# Reading an antibody interface on an anti-sigma factor antagonist

An exposed isoleucine sits on a helix of the target, an anti-sigma factor antagonist from Bacillales, close to two arginines. An antibody Fv faces this mix of oily and charged surface. All structures and binding effects here are inferred by computation, not observed.

Target sequence: MNLSVSVKEGENSNIAYVSGEVDVYTASKLKEALNPLAEQENKDLFVDLSDVEYIDSTGLGIFIGTLKITEKSGSRLKLKGLNDRVKRLFEITGLNEVIEIDGSKREEA

Starting Fv: VH: QVQLVESGAEVKKPGSSVKVSCKASGGSFDDYIMSWVRQAPGRGLEWMGRFFFIIGKANYAQNFPGRVTITADKSTSTVYMELRSLTSDDTAVYYCARNIFPVSMDVWGQGTMVTVSS VL: AIRMTQSPSTLSASVGDRVTITCRASQTIDDFLAWYQQKPGKAPKLLIYDTKRLQSGVPSRFSGSGSGTEFTLTISSLQPDDFATYYCQQVDSSKTLTFGQGTRLEIK

In silico complex, binder last:
Amino acid sequence: MNLSVSVKEGENSNIAYVSGEVDVYTASKLKEALNPLAEQENKDLFVDLSDVEYIDSTGLGIFIGTLKITEKSGSRLKLKGLNDRVKRLFEITGLNEVIEIDGSKREEA
Amino acid sequence: QVQLVESGAEVKKPGSSVKVSCKASGGSFDDYIMSWVRQAPGRGLEWMGRFFFIIGKANYAQNFPGRVTITADKSTSTVYMELRSLTSDDTAVYYCARNIFPVSMDVWGQGTMVTVSS
Amino acid sequence: AIRMTQSPSTLSASVGDRVTITCRASQTIDDFLAWYQQKPGKAPKLLIYDTKRLQSGVPSRFSGSGSGTEFTLTISSLQPDDFATYYCQQVDSSKTLTFGQGTRLEIK
Repeated sequence: MNLSVSVKEGENSNIAYVSGEVDVYTASKLKEALNPLAEQENKDLFVDLSDVEYIDSTGLGIFIGTLKITEKSGSRLKLKGLNDRVKRLFEITGLNEVIEIDGSKREEA
Repeated sequence: QVQLVESGAEVKKPGSSVKVSCKASGGSFDDYIMSWVRQAPGRGLEWMGRFFFIIGKANYAQNFPGRVTITADKSTSTVYMELRSLTSDDTAVYYCARNIFPVSMDVWGQGTMVTVSS
Repeated sequence: AIRMTQSPSTLSASVGDRVTITCRASQTIDDFLAWYQQKPGKAPKLLIYDTKRLQSGVPSRFSGSGSGTEFTLTISSLQPDDFATYYCQQVDSSKTLTFGQGTRLEIK
């Protein structure tokens, strides 16, 4: 088992800290951890991927599912801590156009 | 199981347009990407473009500049590919395919033969 | 645009043989590389994604490897059902999907 998720719950938001690999073997564990958080009404979900070195191309579907749930619950989904490979995976699929990714540049802040 | 069913074969004249449809059944439609891939007789596979349902946008291969339009109708679970200004070089089987998230095509339609001749 | 070149173009082999098909990229690419099998008159079938990940329902005799500019599909013990044409496919930061020209695997 090479995926773990720990959650920090807050008043207006939750943060899910993910570590390990997201692939066909671990995707269900990630889904089970994220779905209940995404279902919480009007409570934004932040997913920290700083300790994720690898995401299987089929594992990205979890984040689309999570996004759809947050849209129904009136919440936002935001991802952060993506490494360069994972960023490219989001870019080549176009997911960076629909899922908010924390990548603010200093000159834009 | 998700199945993709394409519209029937077409015979077209040069200079005209063709619009091929691809209807998905047996599963959720709006959480994946649909590609169009063609194959001329005896030739290899050529990717034409894709439609990303959750964005509601398409992107296209560069070798079809201004000739291809890919659209979708969520209510009927149908994606369309329109190819304009046809020439005999466009004679091919046209496949729709679902991109398994995010980069490979795991479910394919049966293919639509489009013949362009005078 | 990144070009993908497969070798060999045609391969003759016998049942039980170990075969290897190579796909070479015109420049370094990520591991977002897939392999497809296509039989005459049929749509392609996905075998391998992300260079080495086996698609559900694909026999374990199929495997993929590679990095950078060179990627391989290996069939460890060829079966009668494996005679087909094989294509590699990549996607890069330009969001363009590119297929190799294909390798026809024929029965000897």

HC and LC mark the antibody's heavy and light chains, each numbered sequentially. The isoleucine is target I92, and the arginines are target R85 and R88. Each trial modifies the best design so far, and replacements are discarded unless noted.

## The heavy-chain loops and the light-chain rim

Trial 1. HC I55, in CDR-H2, rests against target G94 and V98. Does the HC I55→W variant hold onto the target as well as before?

Prediction: Yes, about as well. Tryptophan touches the same residues, so its extra bulk apparently adds little.

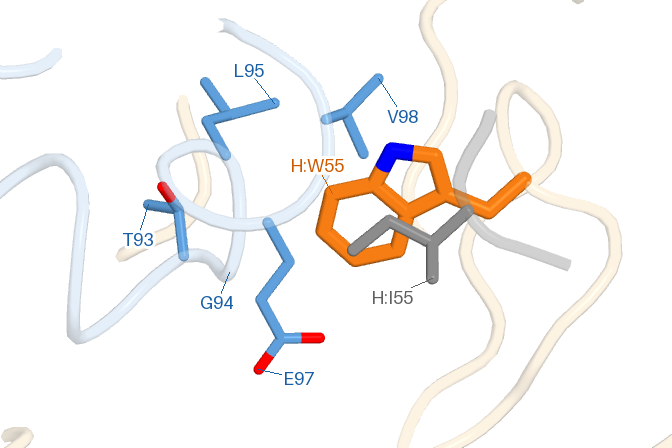
HC I55→W near target G94 and V98, with the old side chain gray, the new one orange and target residues blue. Throughout, dashed lines are the polar contacts of just the one model drawn; the text counts only contacts that most of the models share.

Trial 2. LC D31, in CDR-L1, forms a salt bridge with target R85. LC R53, in CDR-L2, pairs with target D23 and both hydrogen-bonds to and leans on target Y54. Is binding better after LC D31→N/R53→G, or not?

Prediction: Not. It's worse. Neither new residue keeps a steady contact. Removing complementary charges probably hurts, though the two effects cannot be separated.

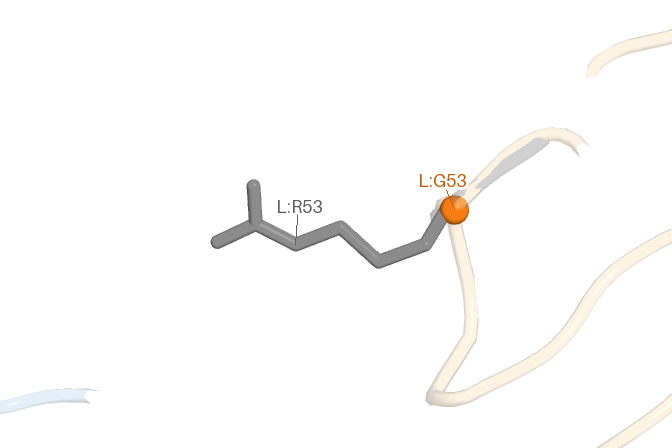
LC R53→G, with the old binder overlaid on the new pose and no target residue near enough to draw.

Trial 3. In CDR-H3, HC F101 lies against target I64 and L95, while HC V103 grazes target I92. What is the net effect of HC F101→Y/V103→L?

Prediction: Essentially none. Tyrosine only brushes target S57 and T58, and HC P102 loses target L89, but leucine settles against target I92 and T93. These changes may cancel.

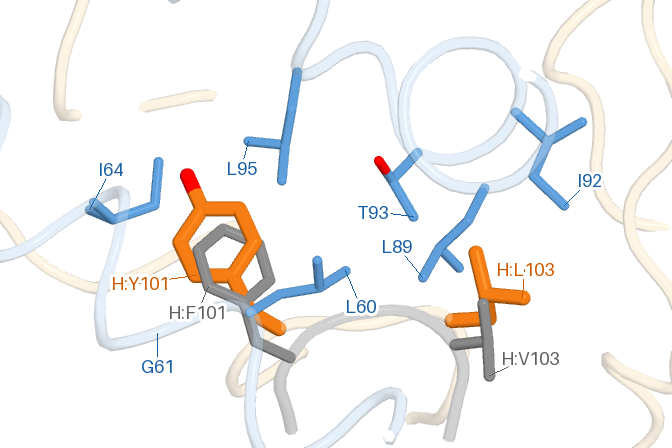
HC F101→Y/V103→L among target I64, L89, I92, T93 and L95.

Trial 4. HC I55 contacts target G94 and V98, and framework residue LC Y49 skims target D56. Where does HC I55→W/LC Y49→K land relative to the best design so far?

Prediction: Below it. Tryptophan meets target E97 and V98, while lysine finds no stable partner despite the nearby aspartate. Since the tryptophan alone changes little, suspicion falls on the lysine.

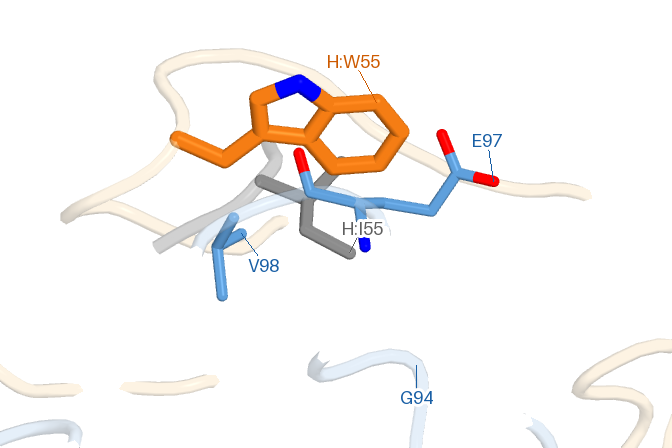
HC I55→W beside target G94, E97 and V98.

## The light chain across from the arginines

Trial 5. LC D31 pairs with target R85, and its neighbour LC F32 covers target R85, L89 and I92. Does LC D31→S/F32→V keep its grip?

Prediction: No, it holds far less well. No reliable binding arrangement emerges. Losing a charge and a broad hydrophobic ring together is a plausible cause.

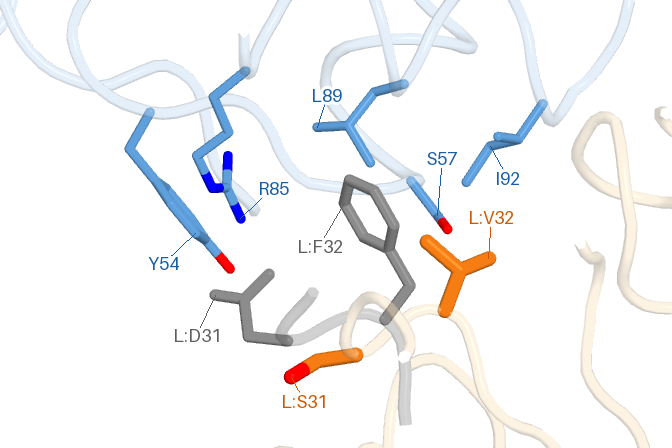
LC D31→S/F32→V with target R85, L89 and I92.

Trial 6. HC S28, in CDR-H1, just reaches target K68, while LC F32 spans target R85, L89 and I92. Does binding improve with HC S28→N/LC F32→A?

Prediction: No, it is far worse, and the placement is again uncertain. Both this trial and the previous one shrink LC F32, which suggests the ring is an anchor, although neither isolates it.

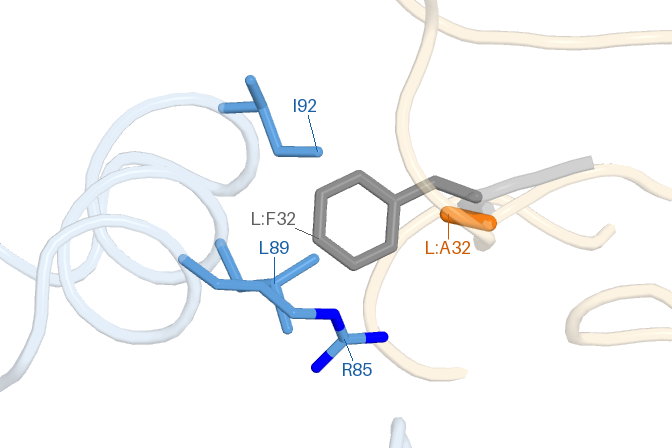
LC F32→A facing target R85, L89 and I92.

Trial 7. LC D30 lies against target R88 and forms a salt bridge with it; LC R53 engages target D23 and Y54. What is the net effect of LC D30→A/R53→T?

Prediction: A net loss in binding. Alanine only grazes target R88, L89 and I92, and threonine brushes target V24. The shorter side chains seem to surrender charge pairing without supplying much packing.

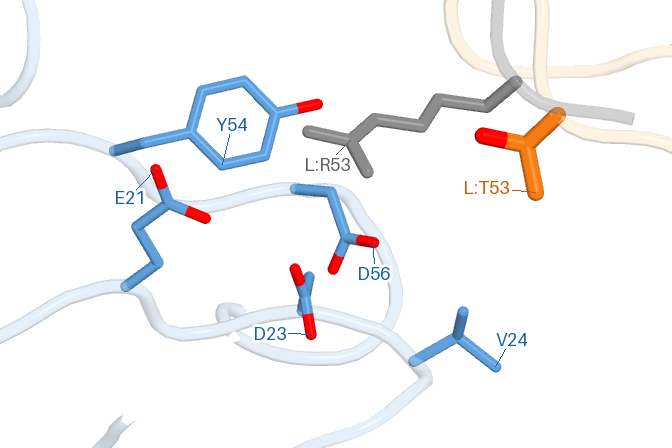
LC R53→T near target D23, V24 and Y54.

## The hydrophobic patch and the arginine helix

Trial 8. HC I54, in CDR-H2, touches target I64. Where does HC I54→Y land?

Prediction: Above the best design so far, so it is carried forward. Tyrosine keeps target I64, adds T93 and L95, and hydrogen-bonds to the T93 backbone. A ring with a polar tip likely suits this oily patch bordered by accessible backbone.

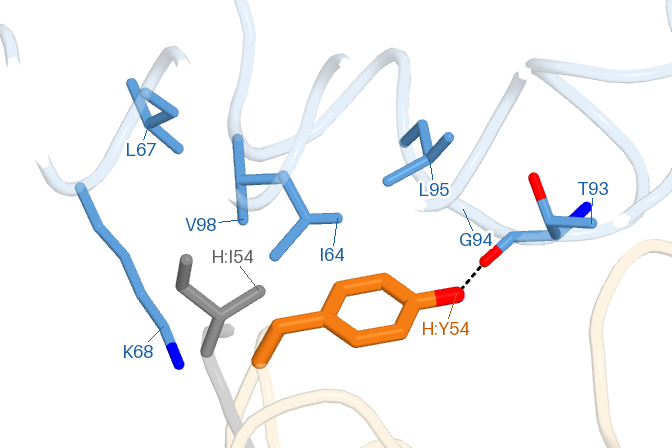
HC I54→Y among target I64, T93 and L95.

Trial 9. LC F32 still covers target R85, L89 and I92. Does LC F32→D hold on as well as before?

Prediction: No, it holds less well. Aspartate pairs with target R88, HC I33 reaches target T93, and the LC V91 backbone hydrogen-bonds to target R88. However, the ring's packing disappears, as does the bridge from LC D31 to target R85. Charge seems a poor substitute for hydrophobic coverage here.

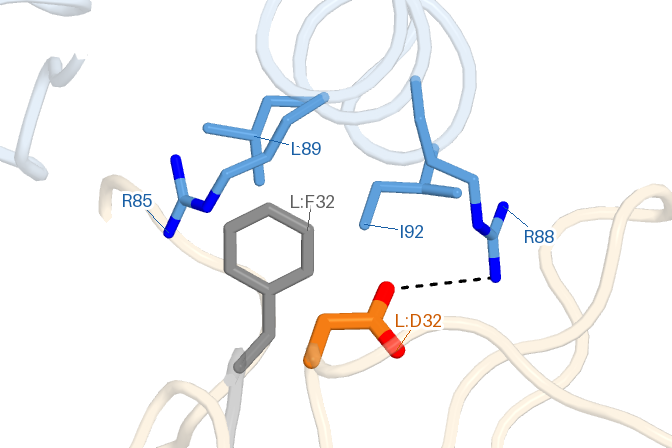
LC F32→D beside target R85, R88, L89 and I92.

Trial 10. LC D31 and F32 both engage target R85, and the ring also reaches target L89 and I92. Is binding better after LC D31→L/F32→D?

Prediction: No, it's worse. Leucine has no lasting contact, while aspartate bridges target R85 and R88, and HC I33 again meets target T93. Even pairing with both arginines apparently cannot make up for what is removed.

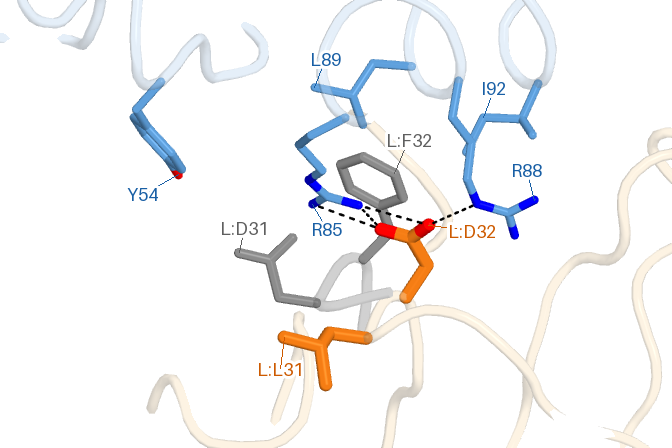
LC D31→L/F32→D near target R85, R88, L89 and I92.

## CDR-H2 and the light-chain loops

Trial 11. HC F52, in CDR-H2, now rests on target T93, and LC R53 engages target D23 and Y54. What is the net effect of HC F52→L/LC R53→Y?

Prediction: Little or none. Leucine merely skims target T93, tyrosine has no steady partner, and HC F101 loses target S57. The contacts do not explain this tolerance, but it cautions against blaming LC R53 alone for earlier losses.

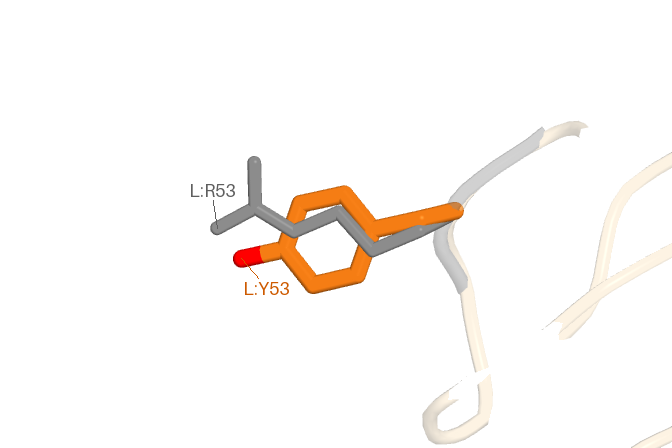
LC R53→Y, with the old binder overlaid on the new pose and no target residue within drawing range.

Trial 12. HC F52 contacts target T93, while LC D92, in CDR-L3, grazes target I92. Where does HC F52→I/LC D92→W land?

Prediction: About on par. Isoleucine only brushes target T93. Tryptophan lies against target R88 and adds a backbone hydrogen bond to it, but LC D30 loses that arginine and LC V91 loses target I92. This looks like an even exchange.

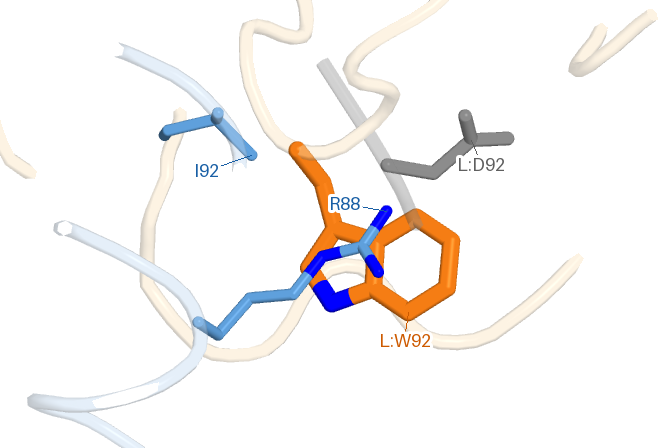
LC D92→W with target R88 and I92.

Trial 13. The HC F52 ring sits against target T93. Does HC F52→Q hold on as well?

Prediction: Yes, about as well. Glutamine hydrogen-bonds to the target T93 backbone instead. Along with the leucine and isoleucine variants, this suggests the position needs no ring.

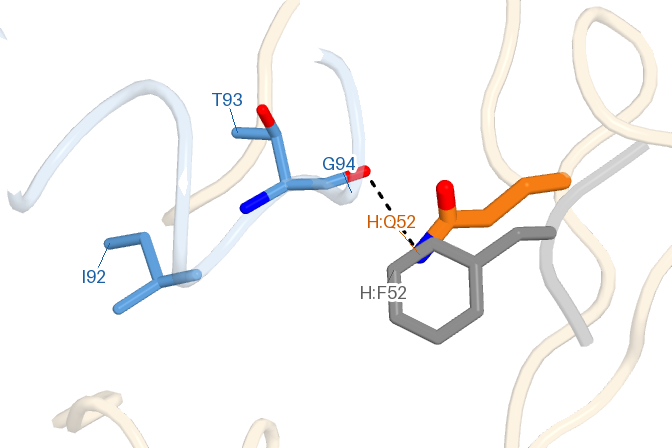
HC F52→Q beside target I92, T93 and G94.

Trial 14. LC F32 covers target R85, L89 and I92, and LC D50, in CDR-L2, hydrogen-bonds to target Y54. Is binding better after LC F32→W/D50→G, or not?

Prediction: Not. It's worse. Tryptophan keeps the old contacts and adds target R88, and HC I33 gains target T93, but glycine loses target Y54. Either the missing hydrogen bond or the bulkier ring could be responsible.

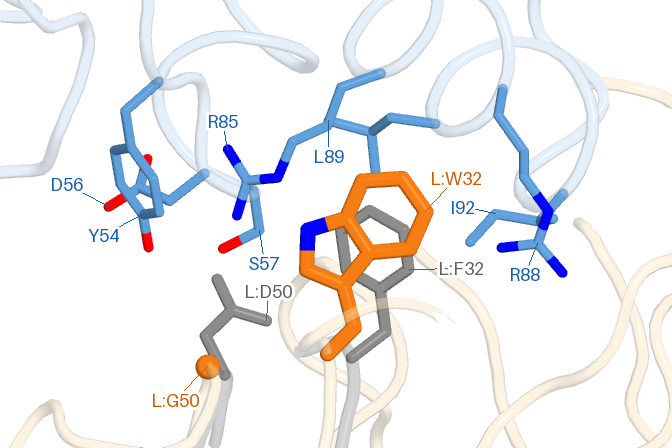
LC F32→W/D50→G among target Y54, R85, R88, L89 and I92.

## The heavy-chain loops and the charged margins

Trial 15. In CDR-H3, HC N99 has no steady target contact, while HC P102 presses against target S57, L60 and T93. What is the net effect of HC N99→S/P102→S?

Prediction: A net gain in binding, and both replacements are kept. HC S99 makes no steady contact and HC S102 only grazes target S57 and T93. HC F101 gains target L95, while HC Y54 loses target I64 and HC D31 loses its bridge to target K68. The contacts leave the gain unexplained; perhaps the loop settles more comfortably.

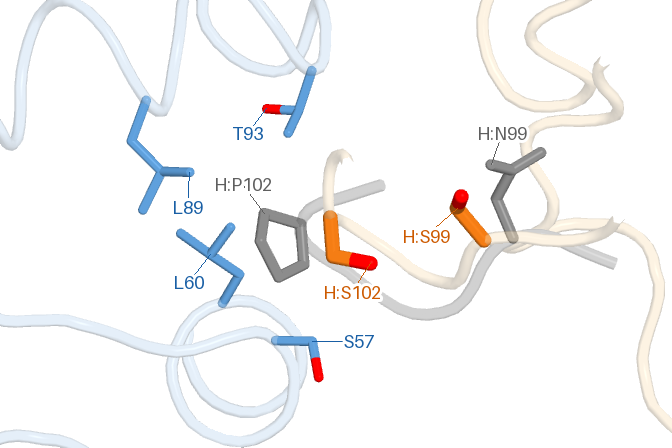
HC N99→S/P102→S near target S57, L60, L89 and T93.

Trial 16. HC Y54 lies against target T93 and L95 and hydrogen-bonds to the T93 backbone. HC K57, also in CDR-H2, pairs with target E97. Where does HC Y54→M/K57→H land?

Prediction: Far below the best design so far. Methionine shifts to target I64 and V98, histidine hardly reaches target E97, and HC F101 loses target S57. Losing the hydrogen bond and salt bridge together probably loosens this loop's hold.

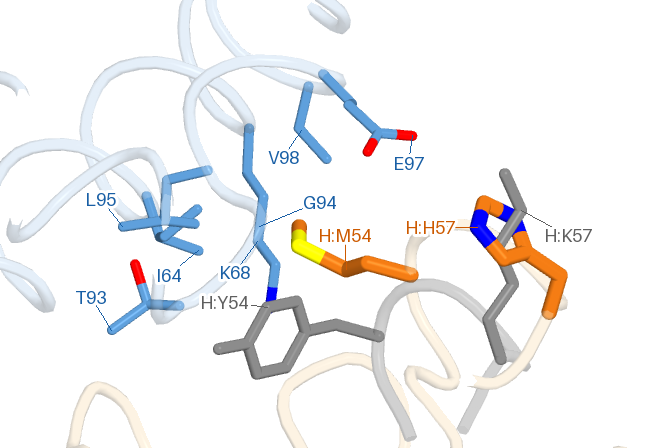
HC Y54→M/K57→H with target I64, T93, L95, E97 and V98.

Trial 17. HC D31, in CDR-H1, now lacks a steady partner, and LC D30 forms a salt bridge with target R88. Does HC D31→N/LC D30→L hold on as well as before?

Prediction: Yes, and even better, so both are kept. Asparagine remains without a steady contact, while leucine packs against target R88, which LC F32 now also touches. Arginine's hydrocarbon stem may reward a side chain larger than the alanine tried earlier, though removing the unpaired heavy-chain charge could also contribute.

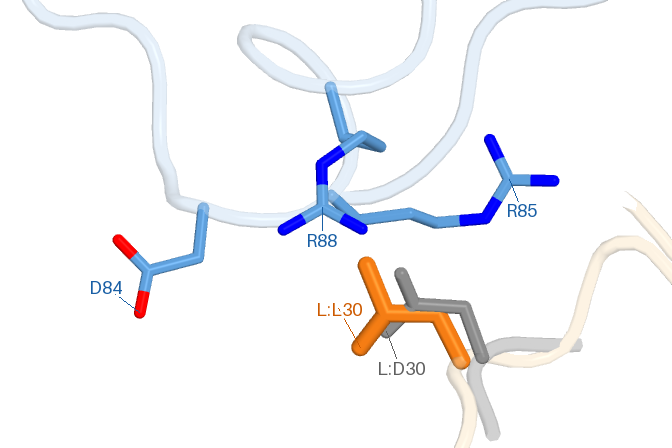
LC D30→L beside target D84, R85 and R88.

## What this target wants

The best design overall carries HC D31→N/I54→Y/N99→S/P102→S and LC D30→L. It is predicted to bind far better than the starting Fv, with a confidently modelled interface.

Final Fv: VH: QVQLVESGAEVKKPGSSVKVSCKASGGSFDNYIMSWVRQAPGRGLEWMGRFFFYIGKANYAQNFPGRVTITADKSTSTVYMELRSLTSDDTAVYYCARSIFSVSMDVWGQGTMVTVSS VL: AIRMTQSPSTLSASVGDRVTITCRASQTILDFLAWYQQKPGKAPKLLIYDTKRLQSGVPSRFSGSGSGTEFTLTISSLQPDDFATYYCQQVDSSKTLTFGQGTRLEIK

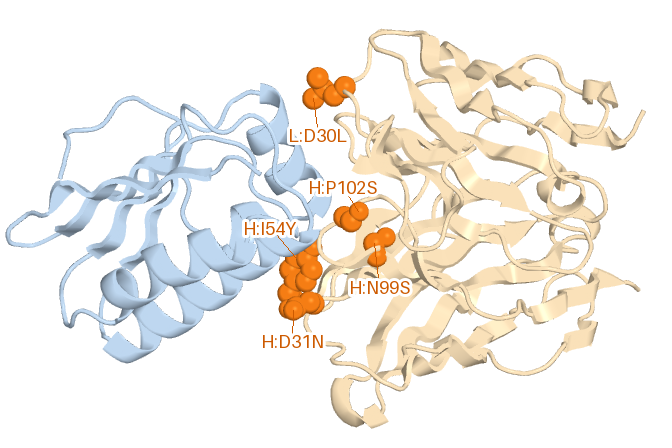
The whole final complex, with the target pale blue, the binder pale orange and side chains that differ from the start as orange spheres.

The predictions favor a hydrophobic center. Phenylalanine at LC 32 covers target L89, I92 and both arginines, while LC V91 and HC V103 also flank target I92. HC F101 covers target L60, I64 and L95. Tyrosine at HC 54, the only replacement predicted to help on its own, combines packing with a hydrogen bond to the target T93 backbone.

Around that center, the favored design keeps LC D31 and D50 opposite target R85, HC K57 opposite target E97, and HC R50 bonded to the target I92 backbone. Target R88 accepts leucine at LC 30, and the serine pair suits CDR-H3. HC 52, HC 55 and perhaps LC 53 allow some variety.

The predictions disfavor small or acidic residues at LC 32, stripping several polar contacts at once, and lysine at LC 49, though most of this evidence comes from paired replacements.